# Designing a minibinder against barstar

The binder covers a mostly helical surface of barstar, the bacterial inhibitor of barnase, where acidic and basic side chains lie among aromatic ones and loops border the site. All structures and binding outcomes here are computed predictions, not laboratory measurements.

Target sequence: MKNIYVLEGKNIYDLDSFFKEFAKAVNAPNGYFGRNLMQFDDCLFGGYGLEAPCEIIWKNSNLSKEKLNSDMLREYYEEEKEWFEKNLIDEIKELRKNGQNPDKYDLTSLRGIRYSLEIIDKAKNGELSMFEEIVSEIESVTKRARLGWRINLKLE

Starting binder, 75 residues: MSLVDELAEALTELFIYLLEEGIMTEQDIRILIRRGLGKPERSPDPDVARFARIVSRKVRAYLREYRRRVRERGR

This is the structural model for those sequences.
């Protein structure tokens, strides 16, 4: 690994502080490394400061883990679900405006609602935390990227 | 379904095929969407802009589901 980025877990107590700490670690232009999990995912593929192959060292990650809990994940996806619900209305209106029958379309907002509900359920049951969601997201990038774009995460 | 919708669906299905068959990575598809659809999304031609937005929206929705499957396999 040629690049090493260090996150200080003492500075990470919610999703916004995570994005700020990550942006600092990778020297992100304008301090931007996403404002939600989907934007964060996009940033992990390059163009926003991070260069792979790299190693990310998350120091004091147990302190972050205690703060990035299941209730926080539930709240995040409840807001995401509401956003998809609003988009569903707009998606249907757009199809009708264009003379289409919404019942015959694969409505992408419905898939978003369903996904959000699955995560909300896991979070309510204590089966998934915001910390675990973030870790899994970072660890997935290597398998989804071009050969050689490897991101290794170390929790310390 | 309009011609714009049919072409958008066909291109979306092509991207999904390329990804699922391992011909392209998700990173490749993200780059193609950014480089190929970014300018058309801002087109003053409403058909071109709508086409680009539909493809981008559908592919990104699919990539969200794909990301979930990859994460579950890697756990």
């Amino acid at each position: 690994m040629k690049n090493i980025y260090v996150l200080e877990g003492k500075n990470i107590y919610d999703l916004d502080s995570f994005f700020k700490e990550f942006a600092k670690a990778v020297n992100a232009p304008n301090g931007y490394f996403g404002r939600n999990l989907m934007q964060f995912d996009d940033c992990l593929f390059g163009g926003y400061g991070l260069e792979a192959p790299c190693e990310i060292i998350w120091k004091n990650s147990n302190l972050s883990k205690e703060k990035l809990n299941s209730d926080m994940l539930r709240e995040y996806y409840e807001e995401e679900k509401e956003w998809f619900e609003k988009n569903l209305i707009d998606e249907i209106k757009e199809l009708r405006k264009n003379g289409q029958n919404p019942d015959k379309y694969d409505l992408t907002s419905l898939r978003g609602i369903r996904y959000s509900l699955e995560i909300i359920d896991k979070a309510k049951n204590g089966e998934l935390s915001m910390f675990e969601e973030i870790v899994s997201e970072i660890e997935s990038v290597t398998k989804r990227a071009r050969l050689g774009w490897r991101i290794n995460l170390k929790l310390e | 379904m309009s011609l714009v919708d049919e072409l958008a669906e066909a291109l979306t299905e092509l991207f999904i095929y390329l990804l699922e068959e391992g011909i392209m990575t998700e990173q490749d598809i993200r780059i193609l969407i950014r480089r190929g659809l970014g300018k058309p999304e801002r087109s003053p031609d409403p058909d071109v802009a709508r086409f680009a937005r539909i493809v981008s929206r559908k592919v990104r929705a699919y990539l969200r589901e794909y990301r979930r499957r990859v994460r579950e396999r890697g756990r």

The binder's first helix begins beside target Y105. Its second meets target F45 and the R144–R146 loop, and its third runs across the site from target E94 to S140. Each variant is made from the best design so far and compared with it.

## 1. R64H

Binder R64, in helix 3, rests against target M38 and F84. When R64H is modeled, the complex is strongly destabilized. No reliable pose emerges, perhaps because histidine lacks the reach or the positive charge of arginine.

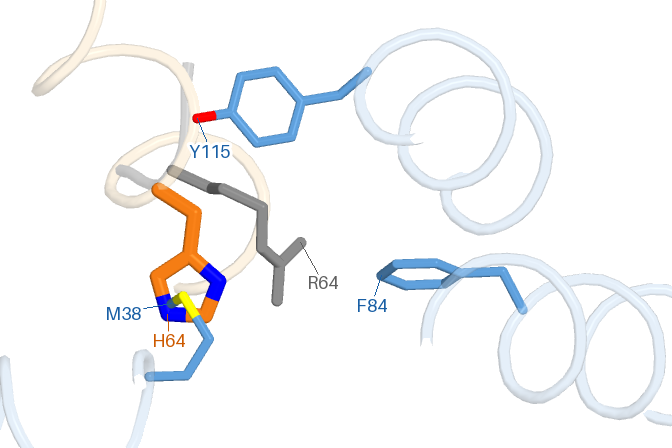
R64H laid onto the earlier pose near target M38, F84 and Y115, with the old side chain gray, the new one orange and target residues blue. In every panel, a dashed line is a polar contact in that particular model; the discussion ignores those that don't recur across predictions.

## 2. D5M and Y66F

Binder D5, in helix 1, hydrogen-bonds to target Y105, while Y66 in helix 3 only grazes target R144. The pair is a large predicted loss for binding. The binder's placement becomes uncertain. Both mutations remove a polar group, and either could be responsible.

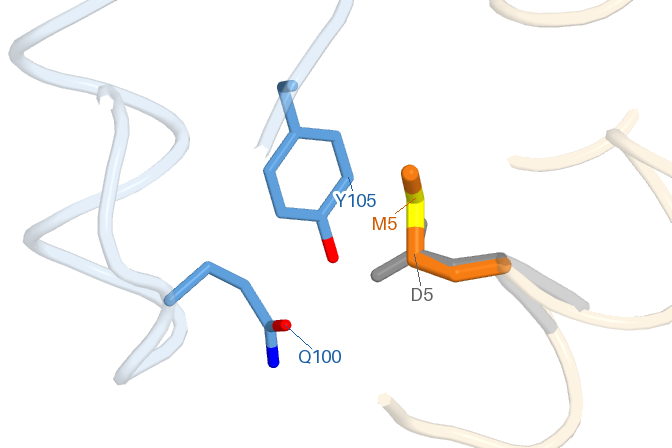
D5M laid onto the earlier pose beside target Q100 and Y105.

## 3. D28K, R30L and R68H

In helix 2, binder D28 forms a salt bridge with target R146, and R30 with target D41 and D42. Binder R68 lies against target Y115 and pairs with E118. Our model suggests that these mutations together barely affect recognition of the target.

The pose shifts. K28 has no steady partner, L30 touches target D42, and H68 sits against target Y77 and Y115 while hydrogen-bonding to E80. New contacts, including a salt bridge from binder K58 to target E94, may offset those lost. The starting design remains the best so far.

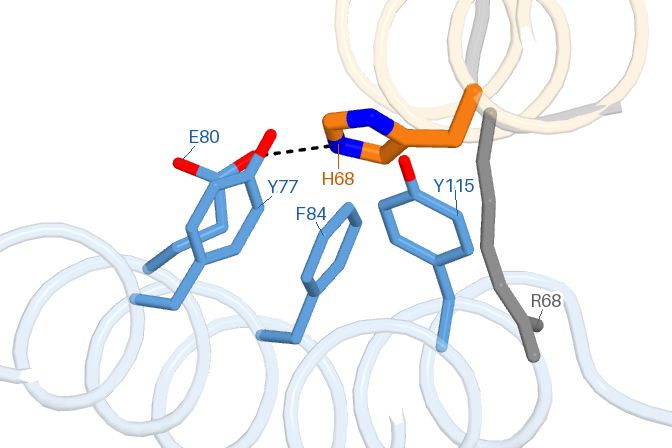
R68H near target Y77, E80, F84 and Y115, with the old binder laid onto the new pose.

## 4. T25Y, A61E and E65W

Binder T25, in a loop, touches target A145. In helix 3, A61 touches target T108 and E65 pairs with target R111. Predicted affinity following these mutations turns out much lower. The model finds no dependable pose. Added bulk, the new charge at 61 or the lost salt bridge could each contribute.

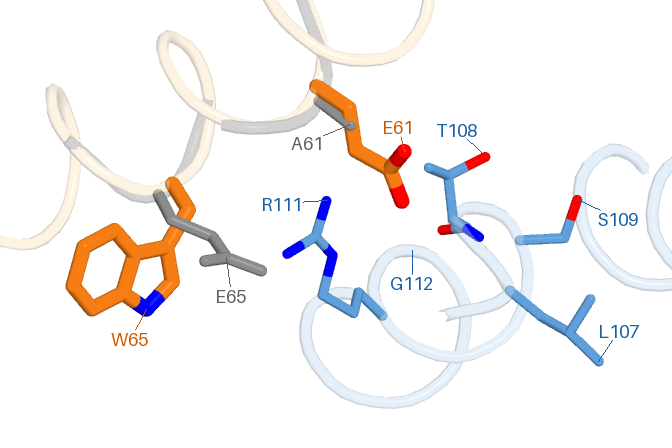
A61E and E65W laid onto the earlier pose near target T108, R111 and G112.

## 5. K58H, R68F and V70D

Along binder helix 3, K58 brushes target D106 and T108, R68 meets target Y115 and E118, and V70 lies against target K143 and R144. Modeling the three mutations greatly destabilizes the complex. No clear pose remains. Aspartate might seem suited to basic neighbors, but valine may be using the hydrocarbon parts of their side chains; its role is not isolated here.

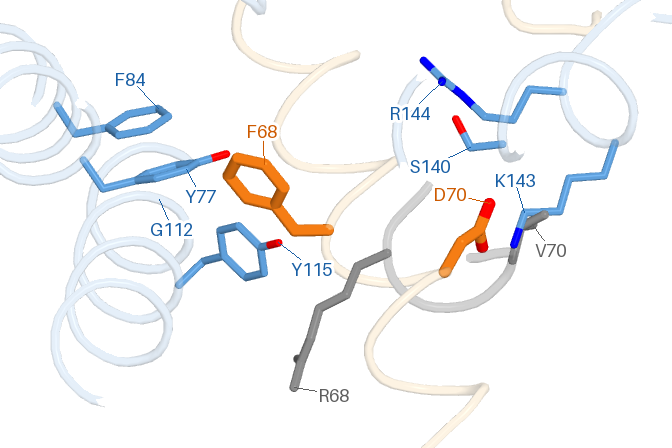
R68F and V70D with target Y115, K143 and R144.

## 6. E26R and R67K

Binder E26 holds target R144 through a salt bridge and a backbone hydrogen bond. Binder R67 also touches R144 and pairs with target E137. The combination is a major loss for predicted binding. The pose is unresolved. Charge reversal beside R144 is a plausible cause, though the shorter K67 may also matter.

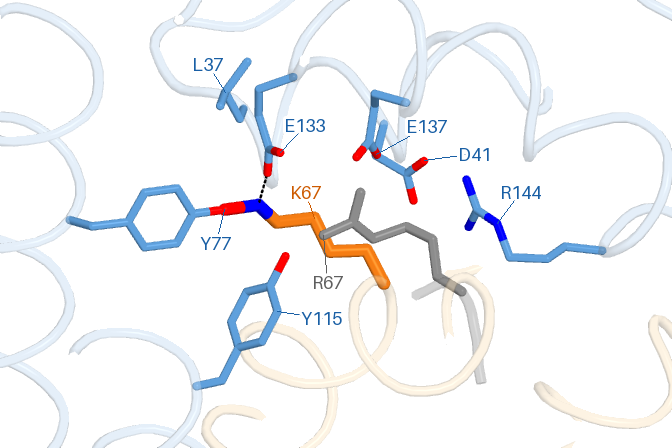
R67K with target D41, E137 and R144.

## 7. D5Q

Binder D5 again has its hydrogen bond to target Y105. Our model suggests that D5Q greatly enhances recognition of the target, and it is carried forward.

Q5 lies against target Q100 and Y105, and binder E6 now hydrogen-bonds to Y105. Binder R50 and K58 gain hydrogen bonds to target Q100 and the D106 backbone, although R68 loses its bridge to target E118. A longer, neutral but polar side chain seems to seat this end of the binder better.

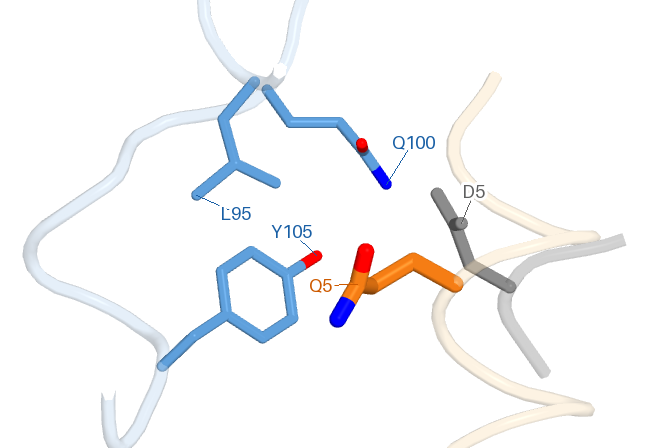
D5Q with target L95, Q100 and Y105.

## 8. M1A, Q5R and R71E

Binder M1 scarcely reaches target N98, and Q5 rests on target Q100 and Y105. Binder R71, late in helix 3, pairs with target E133 and E137 and hydrogen-bonds to S136. Computed affinity after these mutations comes out far lower.

The binder moves, with A1 grazing target E94 and R5 bridging to target D90 and E94. E71 keeps the S136 bond but loses its salt bridges, and binder E26 loses its backbone bond to target R144. The new charge pairs apparently cannot repay these losses.

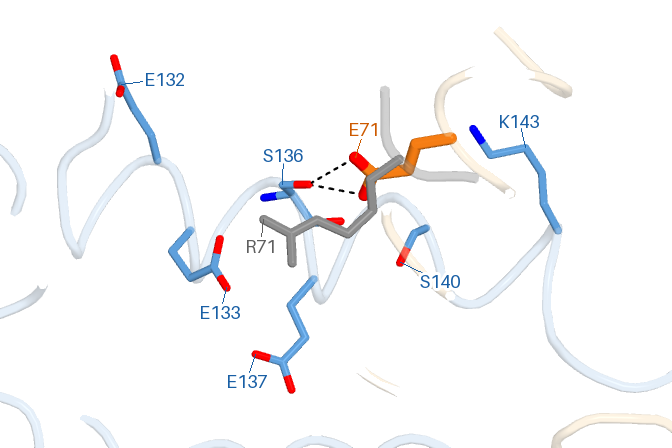
R71E with target E133, S136, E137 and S140.

## 9. E6T, E26N and D28E

Binder E6 hydrogen-bonds to target Y105, while E26 and D28 pair with target R144 and R146. With these mutations modeled, the complex is much less stable. The binder cannot be placed with confidence, possibly because contacts at both ends of the site are disturbed at once.

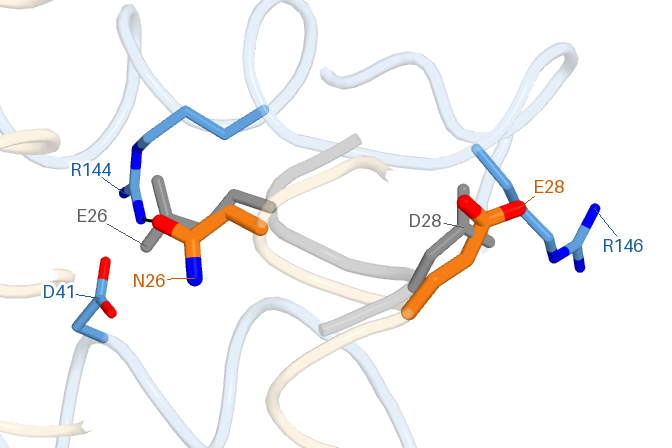
E26N and D28E with target D41, R144 and R146.

## 10. D28E and E65D

Binder D28 pairs with target R146, and E65 with target R111. Though both mutations preserve charge, together they are a large predicted loss for binding.

D65 keeps its bridge, E28 has no lasting partner, and binder R68 leaves target I119. Side-chain length may matter, but variant 3 also lost the R146 bridge with little net effect, so the contacts do not fully explain the drop.

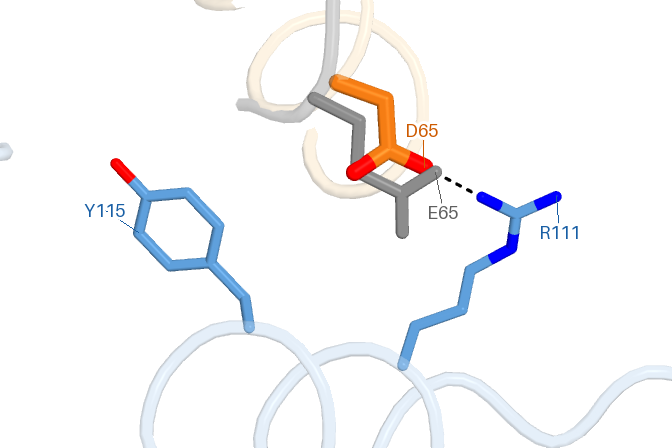
E65D with target R111 and Y115.

## 11. A61M and R67Q

Binder A61 touches only target T108. Binder R67 now bridges to target D41 and E137, close to the like-charged R144. The model suggests that this pair enhances recognition of the target, and both mutations are kept.

M61 spreads across target F84, T108, R111, G112 and Y115. Q67 hydrogen-bonds to target D41 and still touches R144, while binder R64 gains a bridge to target E80. Methionine probably fills unused space and glutamine may relieve repulsion, but their contributions cannot be separated.

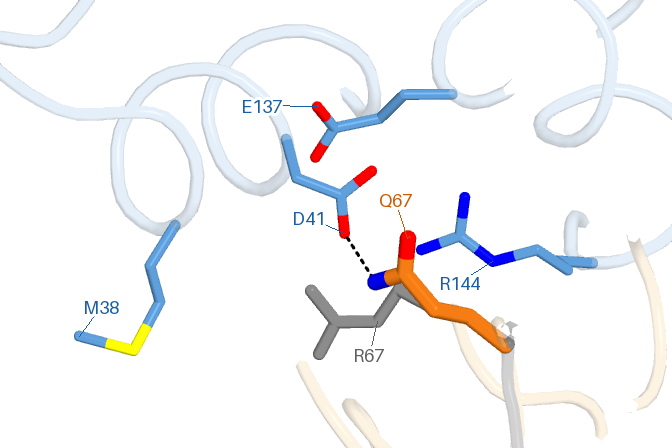
R67Q with target M38, D41, E137 and R144.

## 12. R50N

Binder R50, early in helix 3, pairs with target E94, touches N98 and hydrogen-bonds to Q100. Predicted affinity following R50N turns out much lower. No trustworthy pose is found. Asparagine, short and uncharged, probably cannot span these partners or replace the salt bridge.

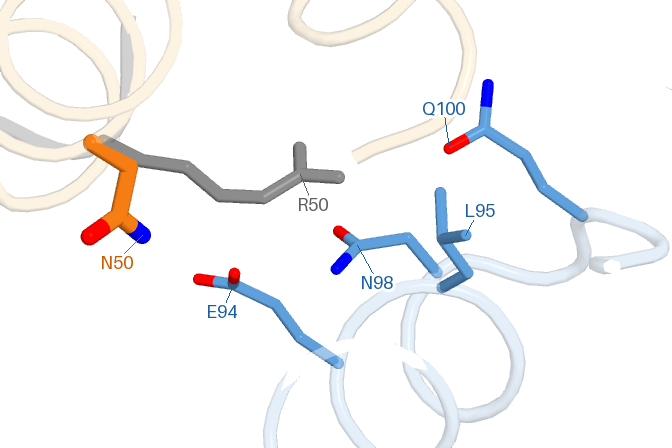
R50N laid onto the earlier pose near target E94, N98 and Q100.

## 13. E26D, R34K and R60Y

Binder E26 holds target R144 but sits near the like-charged D41. Binder R34, in helix 2, pairs with target D42, and R60 in helix 3 has no regular partner. When these mutations are modeled, the complex is stabilized, and all three are carried forward.

D26 keeps the R144 contacts without the close approach to D41. K34 retains its bridge, Y60 just reaches target D42, and binder Q67 gains a hydrogen bond to target E137. Reduced repulsion from the shorter acid is one possible reason, untested on its own.

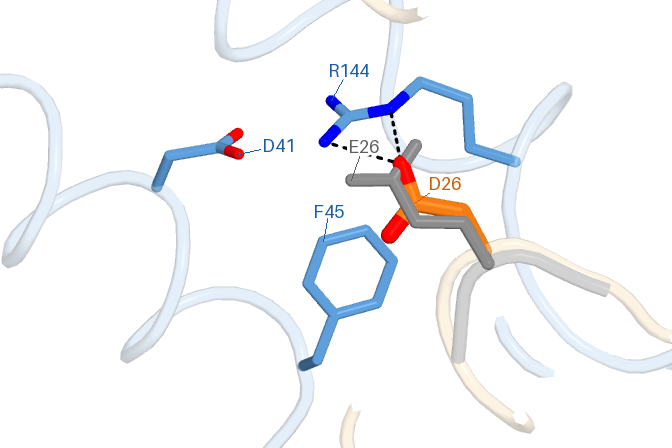
E26D with target D41, F45 and R144.

## 14. E9D, K34E and R64K

Binder E9 lies against target Y105, and K34 pairs with target D42. Binder R64 touches target M38 and Y115 and bridges to E80. The set is a severe predicted loss for binding. No convincing pose results. E34 would likely repel D42, and lysine may be a poor substitute at 64, as histidine was.

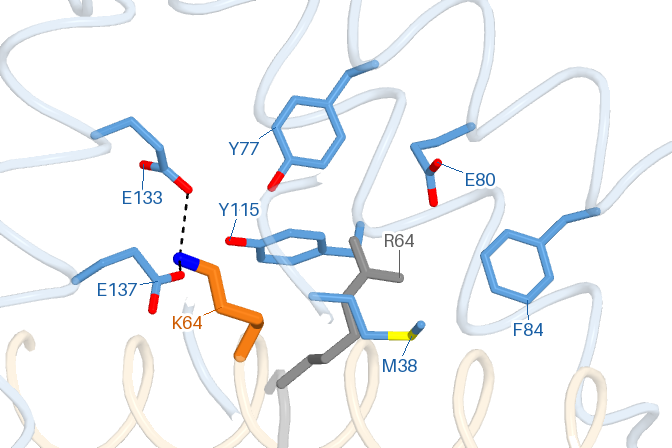
R64K with target M38, E80 and Y115.

## 15. E6S, Q27R and R71T

Binder E6 bonds to target Y105, and R71 to target E133 and S136. Binder Q27, in helix 2, hydrogen-bonds to the backbone of target F45, R144 and R146 and touches W149. Our model suggests that these mutations strongly hinder recognition of the target.

In a shifted pose, R27 loses those hydrogen bonds and sits beside the like-charged R146. S6 only skims target E94 and N98, and T71 skims target K143. Losses across all three helices probably add up.

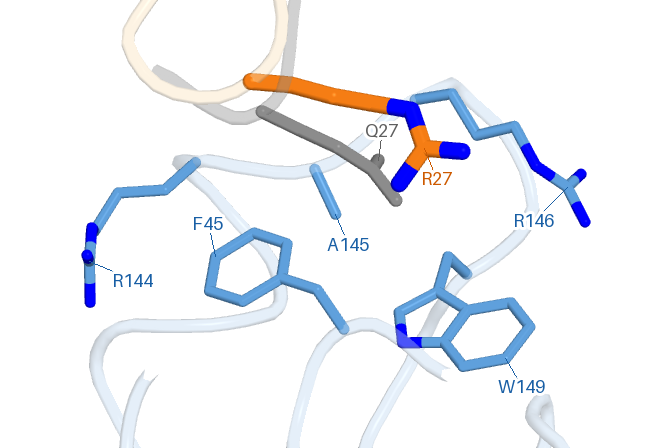
Q27R with target F45, R144, R146 and W149.

## 16. Q27L, E65N and R68E

Binder Q27 bonds to the target backbone, and E65 pairs with target R111. Binder R68 now contacts target Y115 and I119 and bridges to E133. Modeled affinity following these mutations is far lower.

L27 still touches target F45, A145 and R146, but its side chain cannot hydrogen-bond. N65 rests on target Y115, and E68 pairs with target K122. The pose shifts, and binder Q5 and E6 lose their contacts with target Y105. As in variant 15, losing the glutamine is a likely contributor, though it is not isolated.

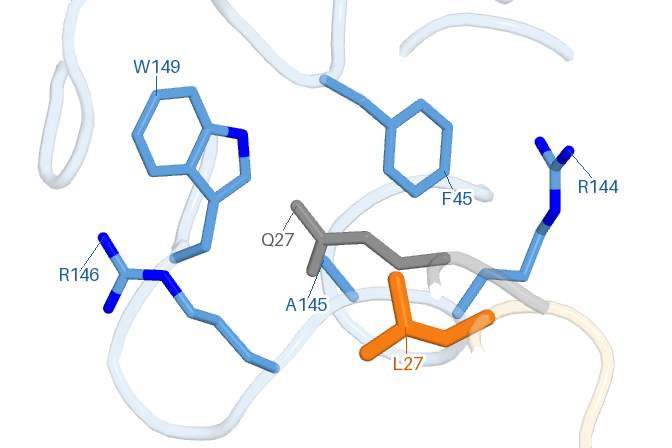
Q27L with target F45, A145, R146 and W149.

## The best design and what the target favors

Variant 13 is the best overall, carrying D5Q, E26D, R34K, R60Y, A61M and R67Q. Its interface is confidently modeled, and it is predicted to bind far better than the start.

Final binder: MSLVQELAEALTELFIYLLEEGIMTDQDIRILIKRGLGKPERSPDPDVARFARIVSRKVYMYLREYQRRVRERGR

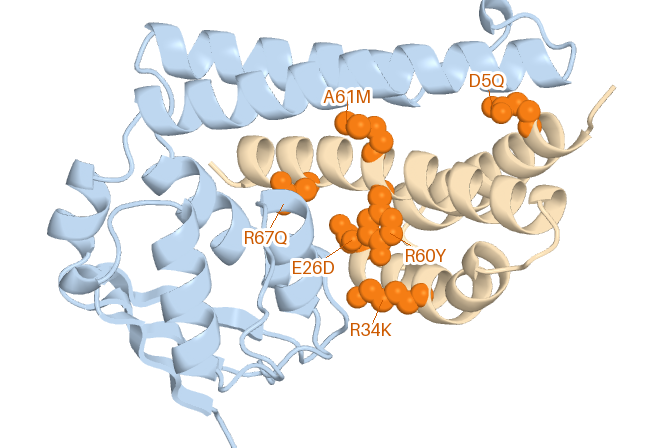
The whole final complex, with the target pale blue, the binder pale orange and side chains that differ from the start as orange spheres.

The clearest evidence comes from single mutations. The predictions favor glutamine at binder position 5 beside target Y105, arginine at 50 reaching target E94, and arginine at 64 near target M38 and E80.

Combined mutations give more tentative guidance. In binder helix 2, the predictions favor a short acid at 26 against target R144, glutamine at 27 for backbone hydrogen bonds, and a base at 34 facing target D42. In helix 3, they favor a flexible nonpolar side chain at 61 near target F84 and Y115, a neutral amide at 67 between target D41, E137 and R144, and arginine at 71 by target E133.

The predictions argue against reversing the charge at binder positions 26, 34 or 71, replacing the amide at 27, or shortening the arginines at 50 and 64. Even charge-preserving swaps call for caution, since the modeled interface appears to depend on reach as well as charge.